The site on this integrase posed a problem of mixed chemistry. Its helices placed basic and acidic side chains beside hydrophobic ones, and an adjoining loop offered backbone groups for hydrogen bonding. A binder had to cover the nonpolar surface while compensating the polar groups it stripped of water.

Target sequence: MNGVPEDFPRGDTAATIPGAQPKFIARKIDGRYVVGLTKEERHERWKYCEDLAQQLADRTLRKHAAGLISDFDAFYKETEQRVRGQGWDLSNEEVIWLMKRTQILAASPL

Starting antibody Fv: VH: EVQLVESGGGVVQPGRSLRLSCAASEFLLSKYNIHWVRQAPGKGLEWVALISQFREKTYYADSVKGRFTISRDNSKNTLYLQMNSLRAEDTAVYYCARLANFSPSPEDDKEVWGQGTTVTVSS VL: EIVMTQSPAFMSATPGDKVNISCKASQDIYMSGNWYQQKPGEAAIFIIQEVDELLPGISPRFSGSGYGTDFTLTINNIESEDAAYYFCLQVFNNPRTFGGGTKVEIK

Here is the predicted structure of the unmutated complex.
């Protein structure tokens, strides 16, 4: 029973533009209207983000072992900015989840 | 072995179009961000375009935006660069490249560059 | 686009010299600067990742430093095979941007 974590984005947050009313966008799939990610889409997005989080955590540990991190808060802010600039096609919600997950994984015992 | 091979270069007049191809061997283009980089004769490297591995999102240098289109055919494992409204300053060797991304180790983040195809825009 | 300004554009060096190549970003790119070497008639070679991480197989005579907007590639005890173009590349965001390049000649 390895389901997607409850905190992983569902893609159902209304799009917001300054000065405009938020709107939910539905898609028609197999005769039904779906807001956000389908169960299958969400599972695939989660696997993708979890794999990225493992890689970013490994990178963080490597940089730390090399003595390249003097301020972890600054390091994670920089990492997030790089993630947003990489063209990985992540939603804002996915980036937020990814960075939180990365920090959890990198904070492992020892 | 892992390779990228460009083709489709040639001599064309200003305002004309060309389509470049880049065939990948022994790795899937769909699993990587793939870039076009160019180098004018006697000049430095200029990044041109990118197609992302996920959702095929595209990015362009300002110098080519609106004129060039990058695309990918996964069934042929081939990348394309459609170049319209060509100008003399587009004269260059065009490289297709798999550039480094984040990795757990620098040893695992290997780049692959093609040998290049030459585009000459002159009257 | 983030502009990467490289200097000098050209230099001559004598074997054994220490050479510094500067690259300045138009905005803060933190440690997201990479370095490449391109020998005449050859493909570019990735030599330094993220300011100062030397790639496998690259001579330890090469080193990098910097953070934010100012980055330096250093070649210690320069040798004749180091004659090449050297380029910085920002990898902070897309579109990626190369510096204008530095041609290094060895006398």
């Amino acid at each position: 029973m390895n389901g997607v974590p409850e905190d992983f984005p569902r893609g159902d947050t209304a799009a917001t533009i300054p000065g405009a009313q938020p709107k939910f966008i539905a898609r028609k799939i197999d005769g039904r209207y779906v807001v956000g990610l389908t169960k299958e889409e969400r599972h695939e997005r989660w696997k993708y983000c979890e794999d990225l989080a493992q890689q970013l955590a490994d990178r963080t540990l490597r940089k730390h072992a090399a003595g390249l991190i003097s301020d972890f808060d600054a390091f994670y802010k920089e990492t997030e900015q790089r993630v947003r600039g990489q063209g990985w096609d992540l939603s804002n919600e996915e980036v937020i989840w990814l960075m939180k997950r990365t920090q959890i994984l990198a904070a492992s015992p020892l | 072995e892992v390779q990228l091979v460009e083709s489709g270069g040639g001599v064309v007049q200003p305002g004309r179009s060309l389509r470049l191809s880049c065939a990948a061997s022994e790795f899937l283009l769909s699993k990587y961000n793939i870039h076009w980089v160019r180098q004018a004769p006697g000049k430095g490297l200029e990044w041109v375009a990118l197609i992302s591995q996920f959702r095929e999102k595209t990015y362009y240098a300002d110098s080519v935006k609106g004129r060039f289109t990058i695309s990918r055919d996964n069934s042929k494992n081939t990348l394309y660069l459609q170049m319209n409204s060509l100008r003399a300053e587009d004269t260059a060797v065009y490289y297709c490249a798999r550039l480094a991304n984040f990795s757990p180790s620098p040893e695992d983040d290997k780049e692959v560059w093609g040998q290049g195809t030459t585009v000459t825009v002159s009257s | 686009e983030i502009v990467m300004t490289q200097s000098p554009a050209f230099m001559s060096a004598t074997p054994g010299d220490k050479v510094n190549i500067s690259c300045k970003a138009s905005q803060d790119i933190y440690m997201s600067g990479n370095w490449y070497q391109q020998k005449p008639g050859e493909a570019a070679i990735f030599i330094i990742q993220e300011v100062d991480e030397l790639l496998p197989g690259i001579s330890p005579r090469f080193s990098g430093s910097g953070y934010g907007t100012d980055f330096t590639l250093t070649i210690n005890n320069i040798e004749s095979e180091d004659a090449a173009y050297y380029f910085c590349l920002q990898v902070f965001n897309n579109p990626r941007t190369f510096g204008g390049g530095t041609k290094v000649e060895i006398k």

All structures and binding effects described here came from computation, not experiment. Residues were numbered sequentially along each chain; binder residues are marked heavy or light, and unmarked ones belong to the target. Each mutant was compared with its parent, the best design so far, and only improvements were carried forward.

## Mutant 1: CDR-L2

Predicted binding by light p.Glu50Tyr trailed that of the parent. Light Glu50 had formed salt bridges with Arg59, Lys63 and Arg82, and the mutant yielded no reliable pose. A neutral phenol presumably could not replace a carboxylate amid so much positive charge.

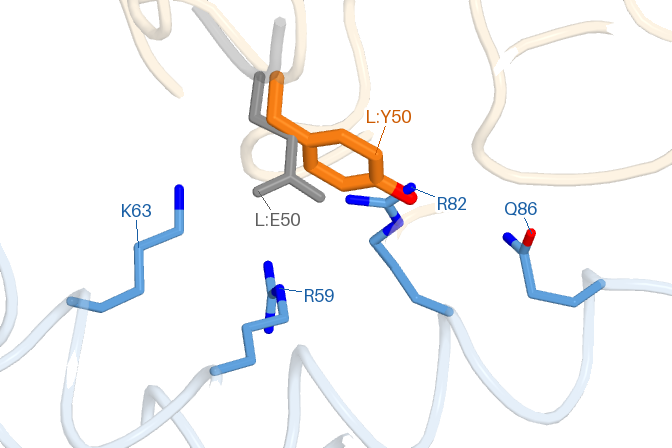
Light p.Glu50Tyr is shown near Arg59, Lys63 and Arg82, with the old side chain gray, the new orange and target residues blue. Only one of the repeated predictions is pictured each time, with dashes for its possible hydrogen bonds; the text goes by what most predictions agree on, which may be fewer bonds.

## Mutant 2: Three loops

Heavy p.Ser103Trp with light p.Ser32Leu/p.Arg96Ala was expected to weaken binding. Heavy Ser103 had hydrogen-bonded through its backbone to Arg62, light Ser32 had hydrogen-bonded to Arg82, and light Arg96 had grazed Gln86. Without a dependable model, added bulk and lost polarity could not be told apart as causes.

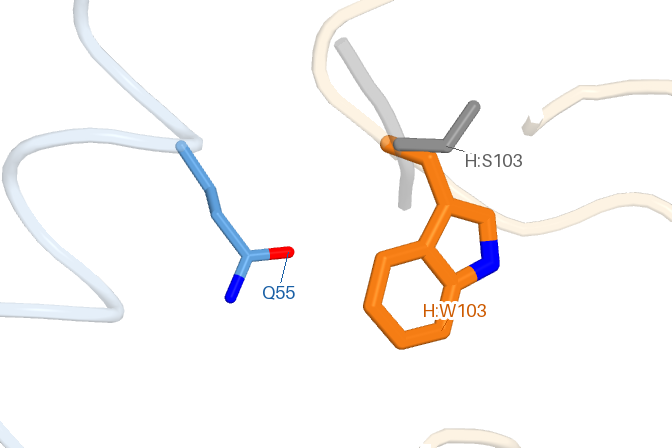
Heavy p.Ser103Trp is shown near Gln55.

## Mutant 3: Two phenylalanines

With heavy p.Phe54Glu/p.Phe102Trp introduced, predicted affinity rose, and this mutant became the parent. In CDR-H3, heavy Trp102 kept phenylalanine's contacts with Leu56, Arg59, Arg82, Val83 and Trp88, adding packing and a backbone hydrogen bond to Gln86. Heavy Glu54 gave up packing on Arg45 and merely brushed Gly87 as the pose shifted. The larger ring may have fitted better, but neither substitution was tested alone.

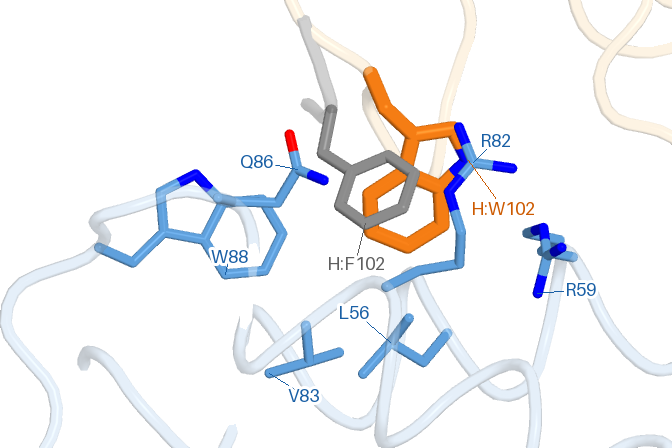
Heavy p.Phe102Trp is shown among Leu56, Arg59, Arg82, Val83, Gln86 and Trp88.

## Mutant 4: CDR-L1

Modelled binding by light p.Tyr30Lys resembled that of the parent. Lysine lay against Glu78 as tyrosine had, without forming a salt bridge. The pose moved, gaining hydrogen bonds from CDR-H1 and CDR-H2 while losing some from CDR-H3, an apparently even trade.

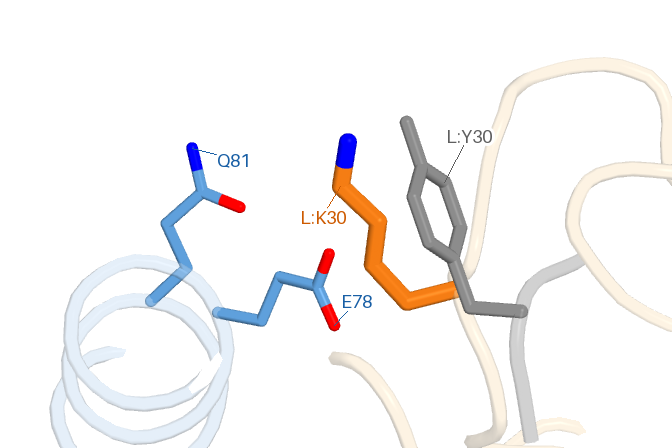
Light p.Tyr30Lys is shown beside Glu78 and Gln81.

## Mutant 5: A relocated carboxylate

Light p.Tyr30Asp/p.Asp52Tyr was predicted to weaken binding greatly. Light Tyr30 had rested on Glu78, and light Asp52 had paired with Lys63. No trustworthy pose emerged, but moving a negative charge from a basic neighbour to an acidic one was plausibly costly at both ends.

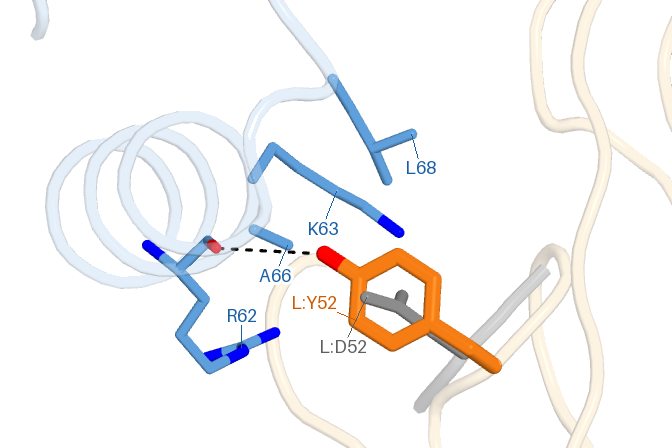
Light p.Asp52Tyr is shown near Arg62 and Lys63.

## Mutant 6: CDR-H3 and CDR-L1

With heavy p.Pro104Ile and light p.Tyr30Ala/p.Ser32Asp introduced, computed affinity fell. Light Asp32 turned a hydrogen bond with Arg82 into a salt bridge, but light Ala30 scarcely reached Glu78. Heavy Ile104 retained proline's packing and added Arg59, yet lost the backbone bond to Arg62. In the shifted pose, heavy Trp102 also lost its bond to Gln86. The new ion pair seemingly could not repay these losses.

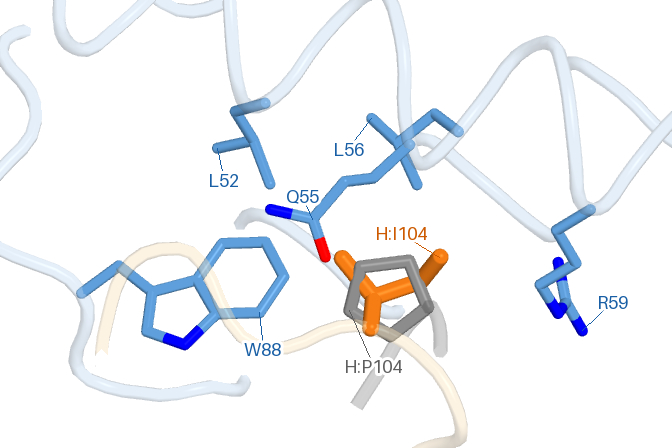
Heavy p.Pro104Ile is shown near Gln55, Leu56, Arg59 and Trp88.

## Mutant 7: Leucine and aspartates

Predicted binding by heavy p.Trp102Leu/p.Ser105Asp with light p.Glu53Asp was close to that of the parent. Heavy Leu102 reproduced tryptophan's contacts, suggesting that hydrophobic character mattered more than aromaticity. Heavy position 105 went from marginal contact to nothing persistent. The shorter light Asp53 held Lys63 but relinquished Arg62, perhaps offset by a new bond from heavy Asn33 to the Gln86 backbone.

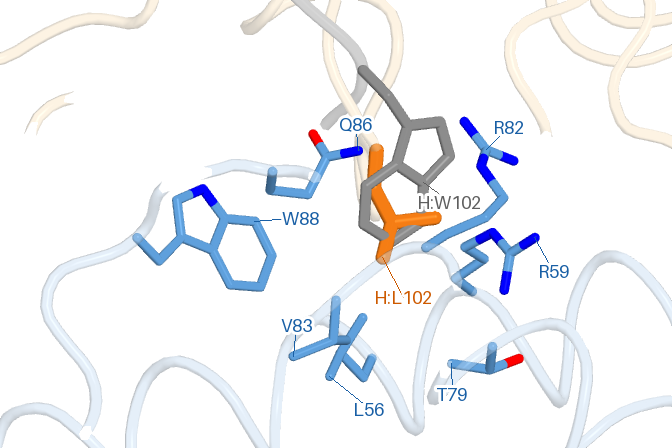
Heavy p.Trp102Leu is shown among Leu56, Val83, Trp88 and their neighbours.

## Mutant 8: Light-chain charges

Light p.Tyr30Asp/p.Ser32Lys/p.Glu53Ile was expected to weaken binding severely. It placed an acid where the parent met Glu78 and a base where it met Arg82, and removed the salt bridges from light Glu53 to Arg62 and Lys63. No pose could be assigned with confidence, so electrostatic mismatch remained an inference.

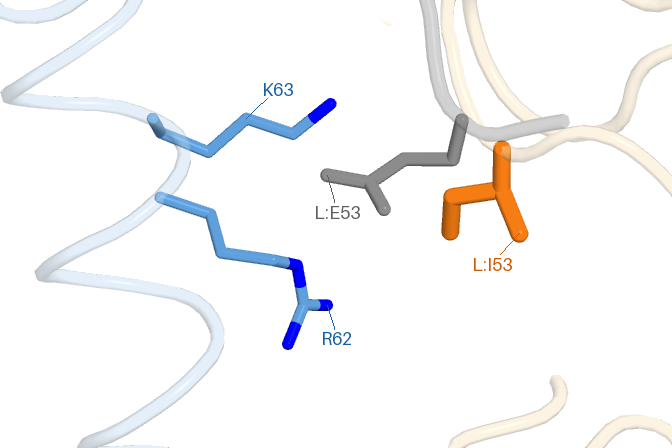
Light p.Glu53Ile is shown near Arg62 and Lys63.

## Mutant 9: Three nonpolar side chains

With heavy p.Ser105Val and light p.Tyr30Phe/p.Glu50Ile introduced, predicted affinity dropped sharply. The complex could not be modelled reliably. Heavy Ser105 had been peripheral, and light Phe30 preserved the ring that had covered Glu78. The likeliest cause was losing light Glu50, then paired with Arg59 and Arg82.

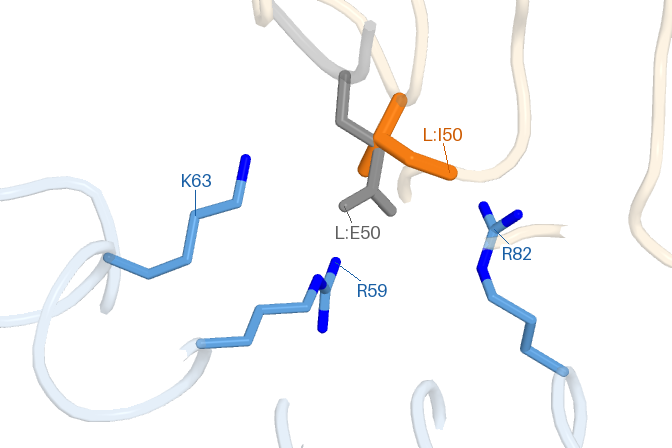
Light p.Glu50Ile is shown near Arg59, Lys63 and Arg82.

## Mutant 10: CDR-L3

Modelled binding by light p.Asn93Arg surpassed that of the parent, which it replaced. Asparagine had made no lasting contact, whereas the longer arginine packed on Gly85. The pose shifted: heavy Asn33, Ser52 and Gln53 gained hydrogen bonds to the Gln86 backbone, Asp89 and Tyr48 respectively, while heavy Trp102 released Gln86. The same bonds had appeared without benefit in mutant 4, so they probably were not the whole explanation.

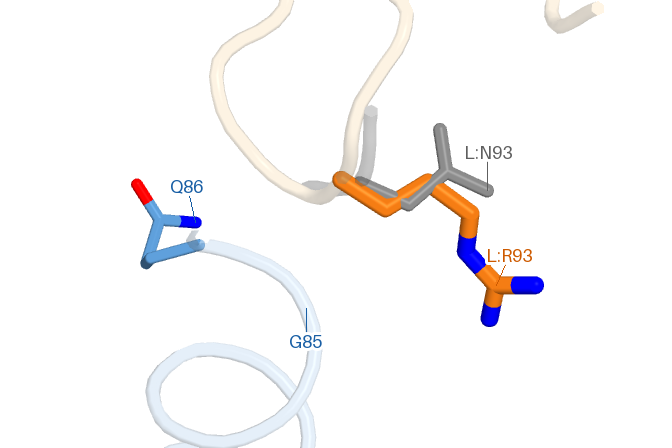
Light p.Asn93Arg is shown beside Gly85 and Gln86.

## Mutant 11: Smaller side chains

Heavy p.Arg55Ser with light p.Asn94Gly was predicted to weaken binding. Heavy Arg55 had packed on Asp89 and bonded to it through the backbone; serine did neither. Light Gly94 kept the main-chain bond with Gly85 but lost asparagine's bond to the Gln86 backbone, as did heavy Asn33. Together these changes probably loosened the hold on this stretch of the target.

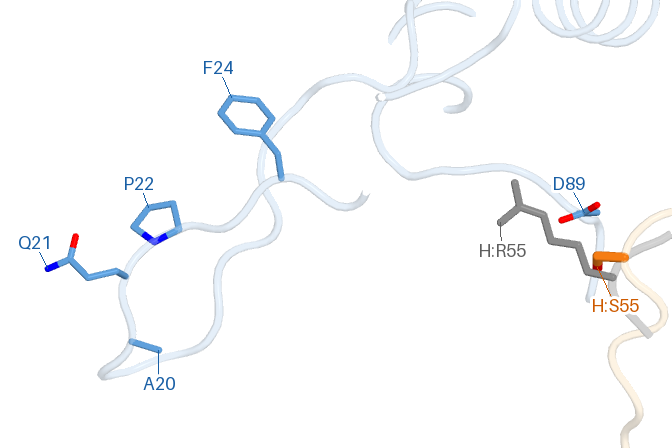
Heavy p.Arg55Ser is shown with Asp89, Pro22 and Phe24.

## Mutant 12: Both chains

With heavy p.Asn33Arg/p.Arg55Leu and light p.Glu50Ile introduced, computed affinity fell steeply. The replaced residues had engaged the Gln86 backbone, Asp89 and the basic cluster, respectively, and no credible pose remained. Blame could not be apportioned, although every replacement of light Glu50 had now accompanied a predicted loss.

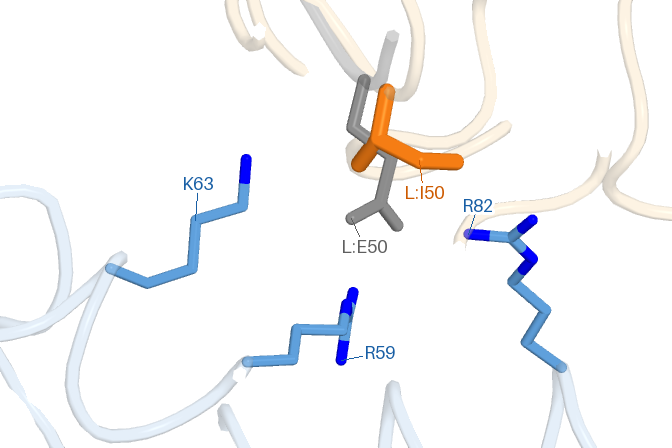
Light p.Glu50Ile is shown beside Arg59, Lys63 and Arg82.

## Mutant 13: Two arginines

Predicted binding by heavy p.Arg55Ile with light p.Arg93Tyr fell short of the parent's. The arginines had touched Asp89 and Gly85, but neither replacement kept a stable contact. The pose moved, restoring some CDR-H3 packing while shedding the hydrogen bonds gained in mutant 10. Long, flexible side chains may have reached these surfaces more easily.

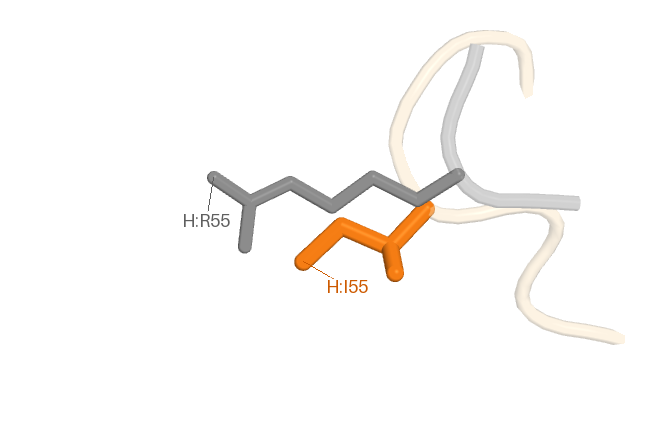
Heavy p.Arg55Ile is shown, with no target residue near enough to draw.

## Mutant 14: Two serines and a methionine

Heavy p.Ser103Leu/p.Ser105Tyr with light p.Met31Glu was expected to strengthen binding, and became the parent. Where serine had skimmed Gln55, heavy Leu103 packed on Leu52, Gln55, Leu56 and Trp88. Light Glu31 exchanged methionine's packing on Lys63 and Phe75 for salt bridges with Arg59 and Lys63, despite nearby Glu78. Heavy position 105 still made no steady contact. Nonpolar burial and charge pairing both plausibly contributed.

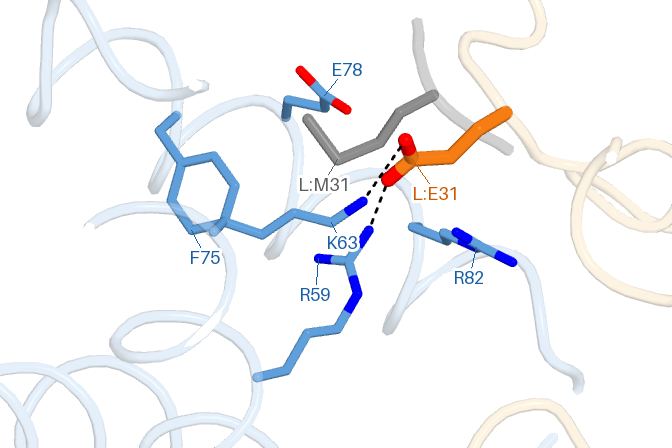
Light p.Met31Glu is shown among Arg59, Lys63, Phe75, Glu78 and Arg82.

## Mutant 15: Glycine, phenylalanine and aspartate

With heavy p.Pro104Gly and light p.Tyr30Phe/p.Asn94Asp introduced, modelled affinity held steady. Heavy Gly104 traded a faint contact with Gln55 for a backbone bond to Arg62, and light Phe30 still covered Glu78. Light Asp94, succeeding a loosely placed asparagine, packed on Gln86 and bonded to the Gly85 and Gly87 backbones. Hydrogen bonds lost from CDR-H2 to Asp89 and Tyr48 may have cancelled these gains.

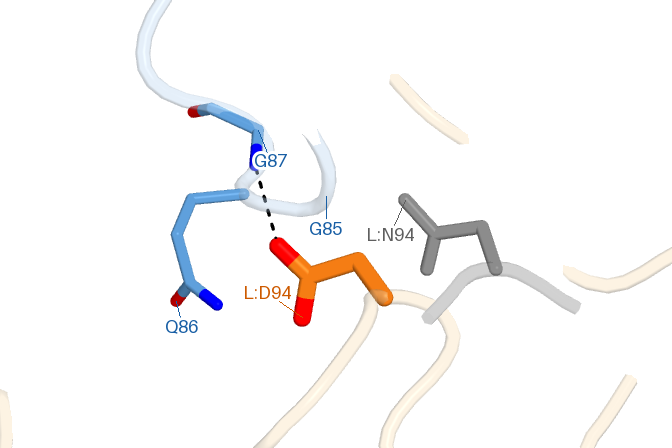
Light p.Asn94Asp is shown beside Gly85, Gln86 and Gly87.

## Mutant 16: Basic substitutions

Predicted binding by heavy p.Glu56Arg with light p.Arg93Lys trailed that of the parent. Glutamate had only grazed Asp89; heavy Arg56 packed on it but came close to Arg45, from which heavy Arg55 withdrew. Light Lys93 packed on Gly85, by then only lightly touched by arginine. Repulsion from Arg45 was a possible cause, though not an isolated one.

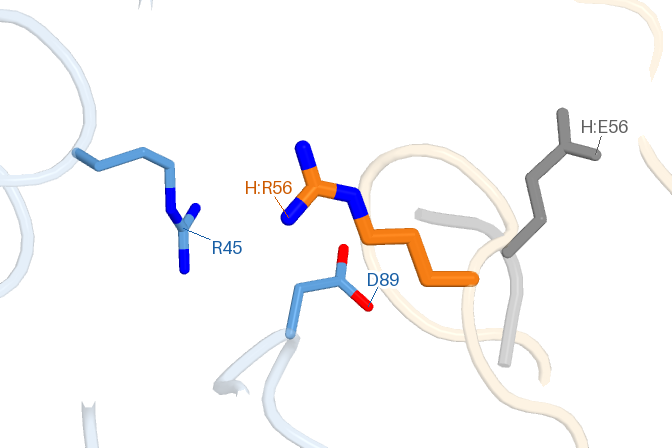
Heavy p.Glu56Arg is shown near Arg45 and Asp89.

## Mutant 17: CDR-H2 and CDR-L3

Heavy p.Ser52Tyr with light p.Val91Asp/p.Asn94Leu was predicted to strengthen binding, and was retained. Heavy Tyr52 gave up serine's hydrogen bond to Asp89 but packed on Trp88 and bonded to the Gln86 backbone, while heavy Arg55 formed a salt bridge with Asp89. Light Asp91 kept its backbone bond to Gln86 and added a salt bridge with Arg82. Light Leu94 replaced glancing contacts with packing on Gln86 and a main-chain bond to Gly85. Any of these could have contributed.

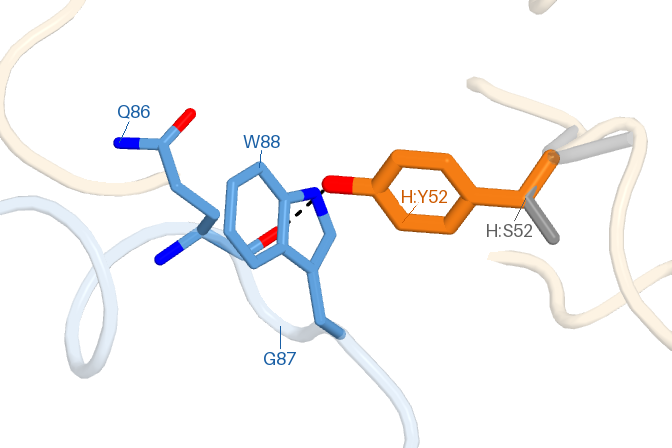
Heavy p.Ser52Tyr is shown beside Gln86, Gly87 and Trp88.

## What the site favored

Mutant 17 was the best design, with a confidently modelled interface and far stronger predicted binding than the start. It carried heavy p.Ser52Tyr/p.Phe54Glu/p.Phe102Trp/p.Ser103Leu/p.Ser105Tyr and light p.Met31Glu/p.Val91Asp/p.Asn93Arg/p.Asn94Leu.

Final sequence: VH: EVQLVESGGGVVQPGRSLRLSCAASEFLLSKYNIHWVRQAPGKGLEWVALIYQEREKTYYADSVKGRFTISRDNSKNTLYLQMNSLRAEDTAVYYCARLANWLPYPEDDKEVWGQGTTVTVSS VL: EIVMTQSPAFMSATPGDKVNISCKASQDIYESGNWYQQKPGEAAIFIIQEVDELLPGISPRFSGSGYGTDFTLTINNIESEDAAYYFCLQDFRLPRTFGGGTKVEIK

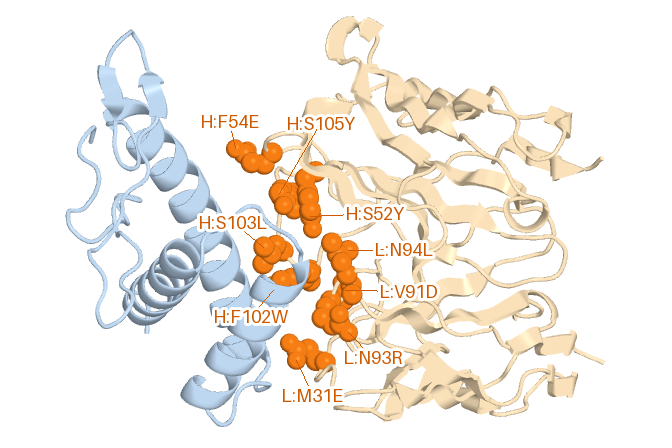
The final complex is shown with the target pale blue, the binder pale orange and side chains differing from the start as orange spheres.

The predictions favored hydrophobic side chains at heavy 102 (tryptophan or leucine) and 103 (leucine), over Leu56 and Trp88. Beside them, they favored carboxylates at light 31, 50, 53 and 91, facing the cluster of Arg59, Arg62, Lys63 and Arg82. The stretch from Gly85 to Asp89 was best met by packing and backbone hydrogen bonds, with heavy Tyr52 and Arg55 and light Arg93 and Leu94. Light 30 accepted an aromatic ring or lysine against Glu78.

The predictions argued most clearly against removing light Glu50. Aspartate at light 30, leucine, lysine or aspartate for light Ser32, loss of heavy Arg55 and arginine at heavy 56 also appeared only in poorer mutants, though always alongside other substitutions.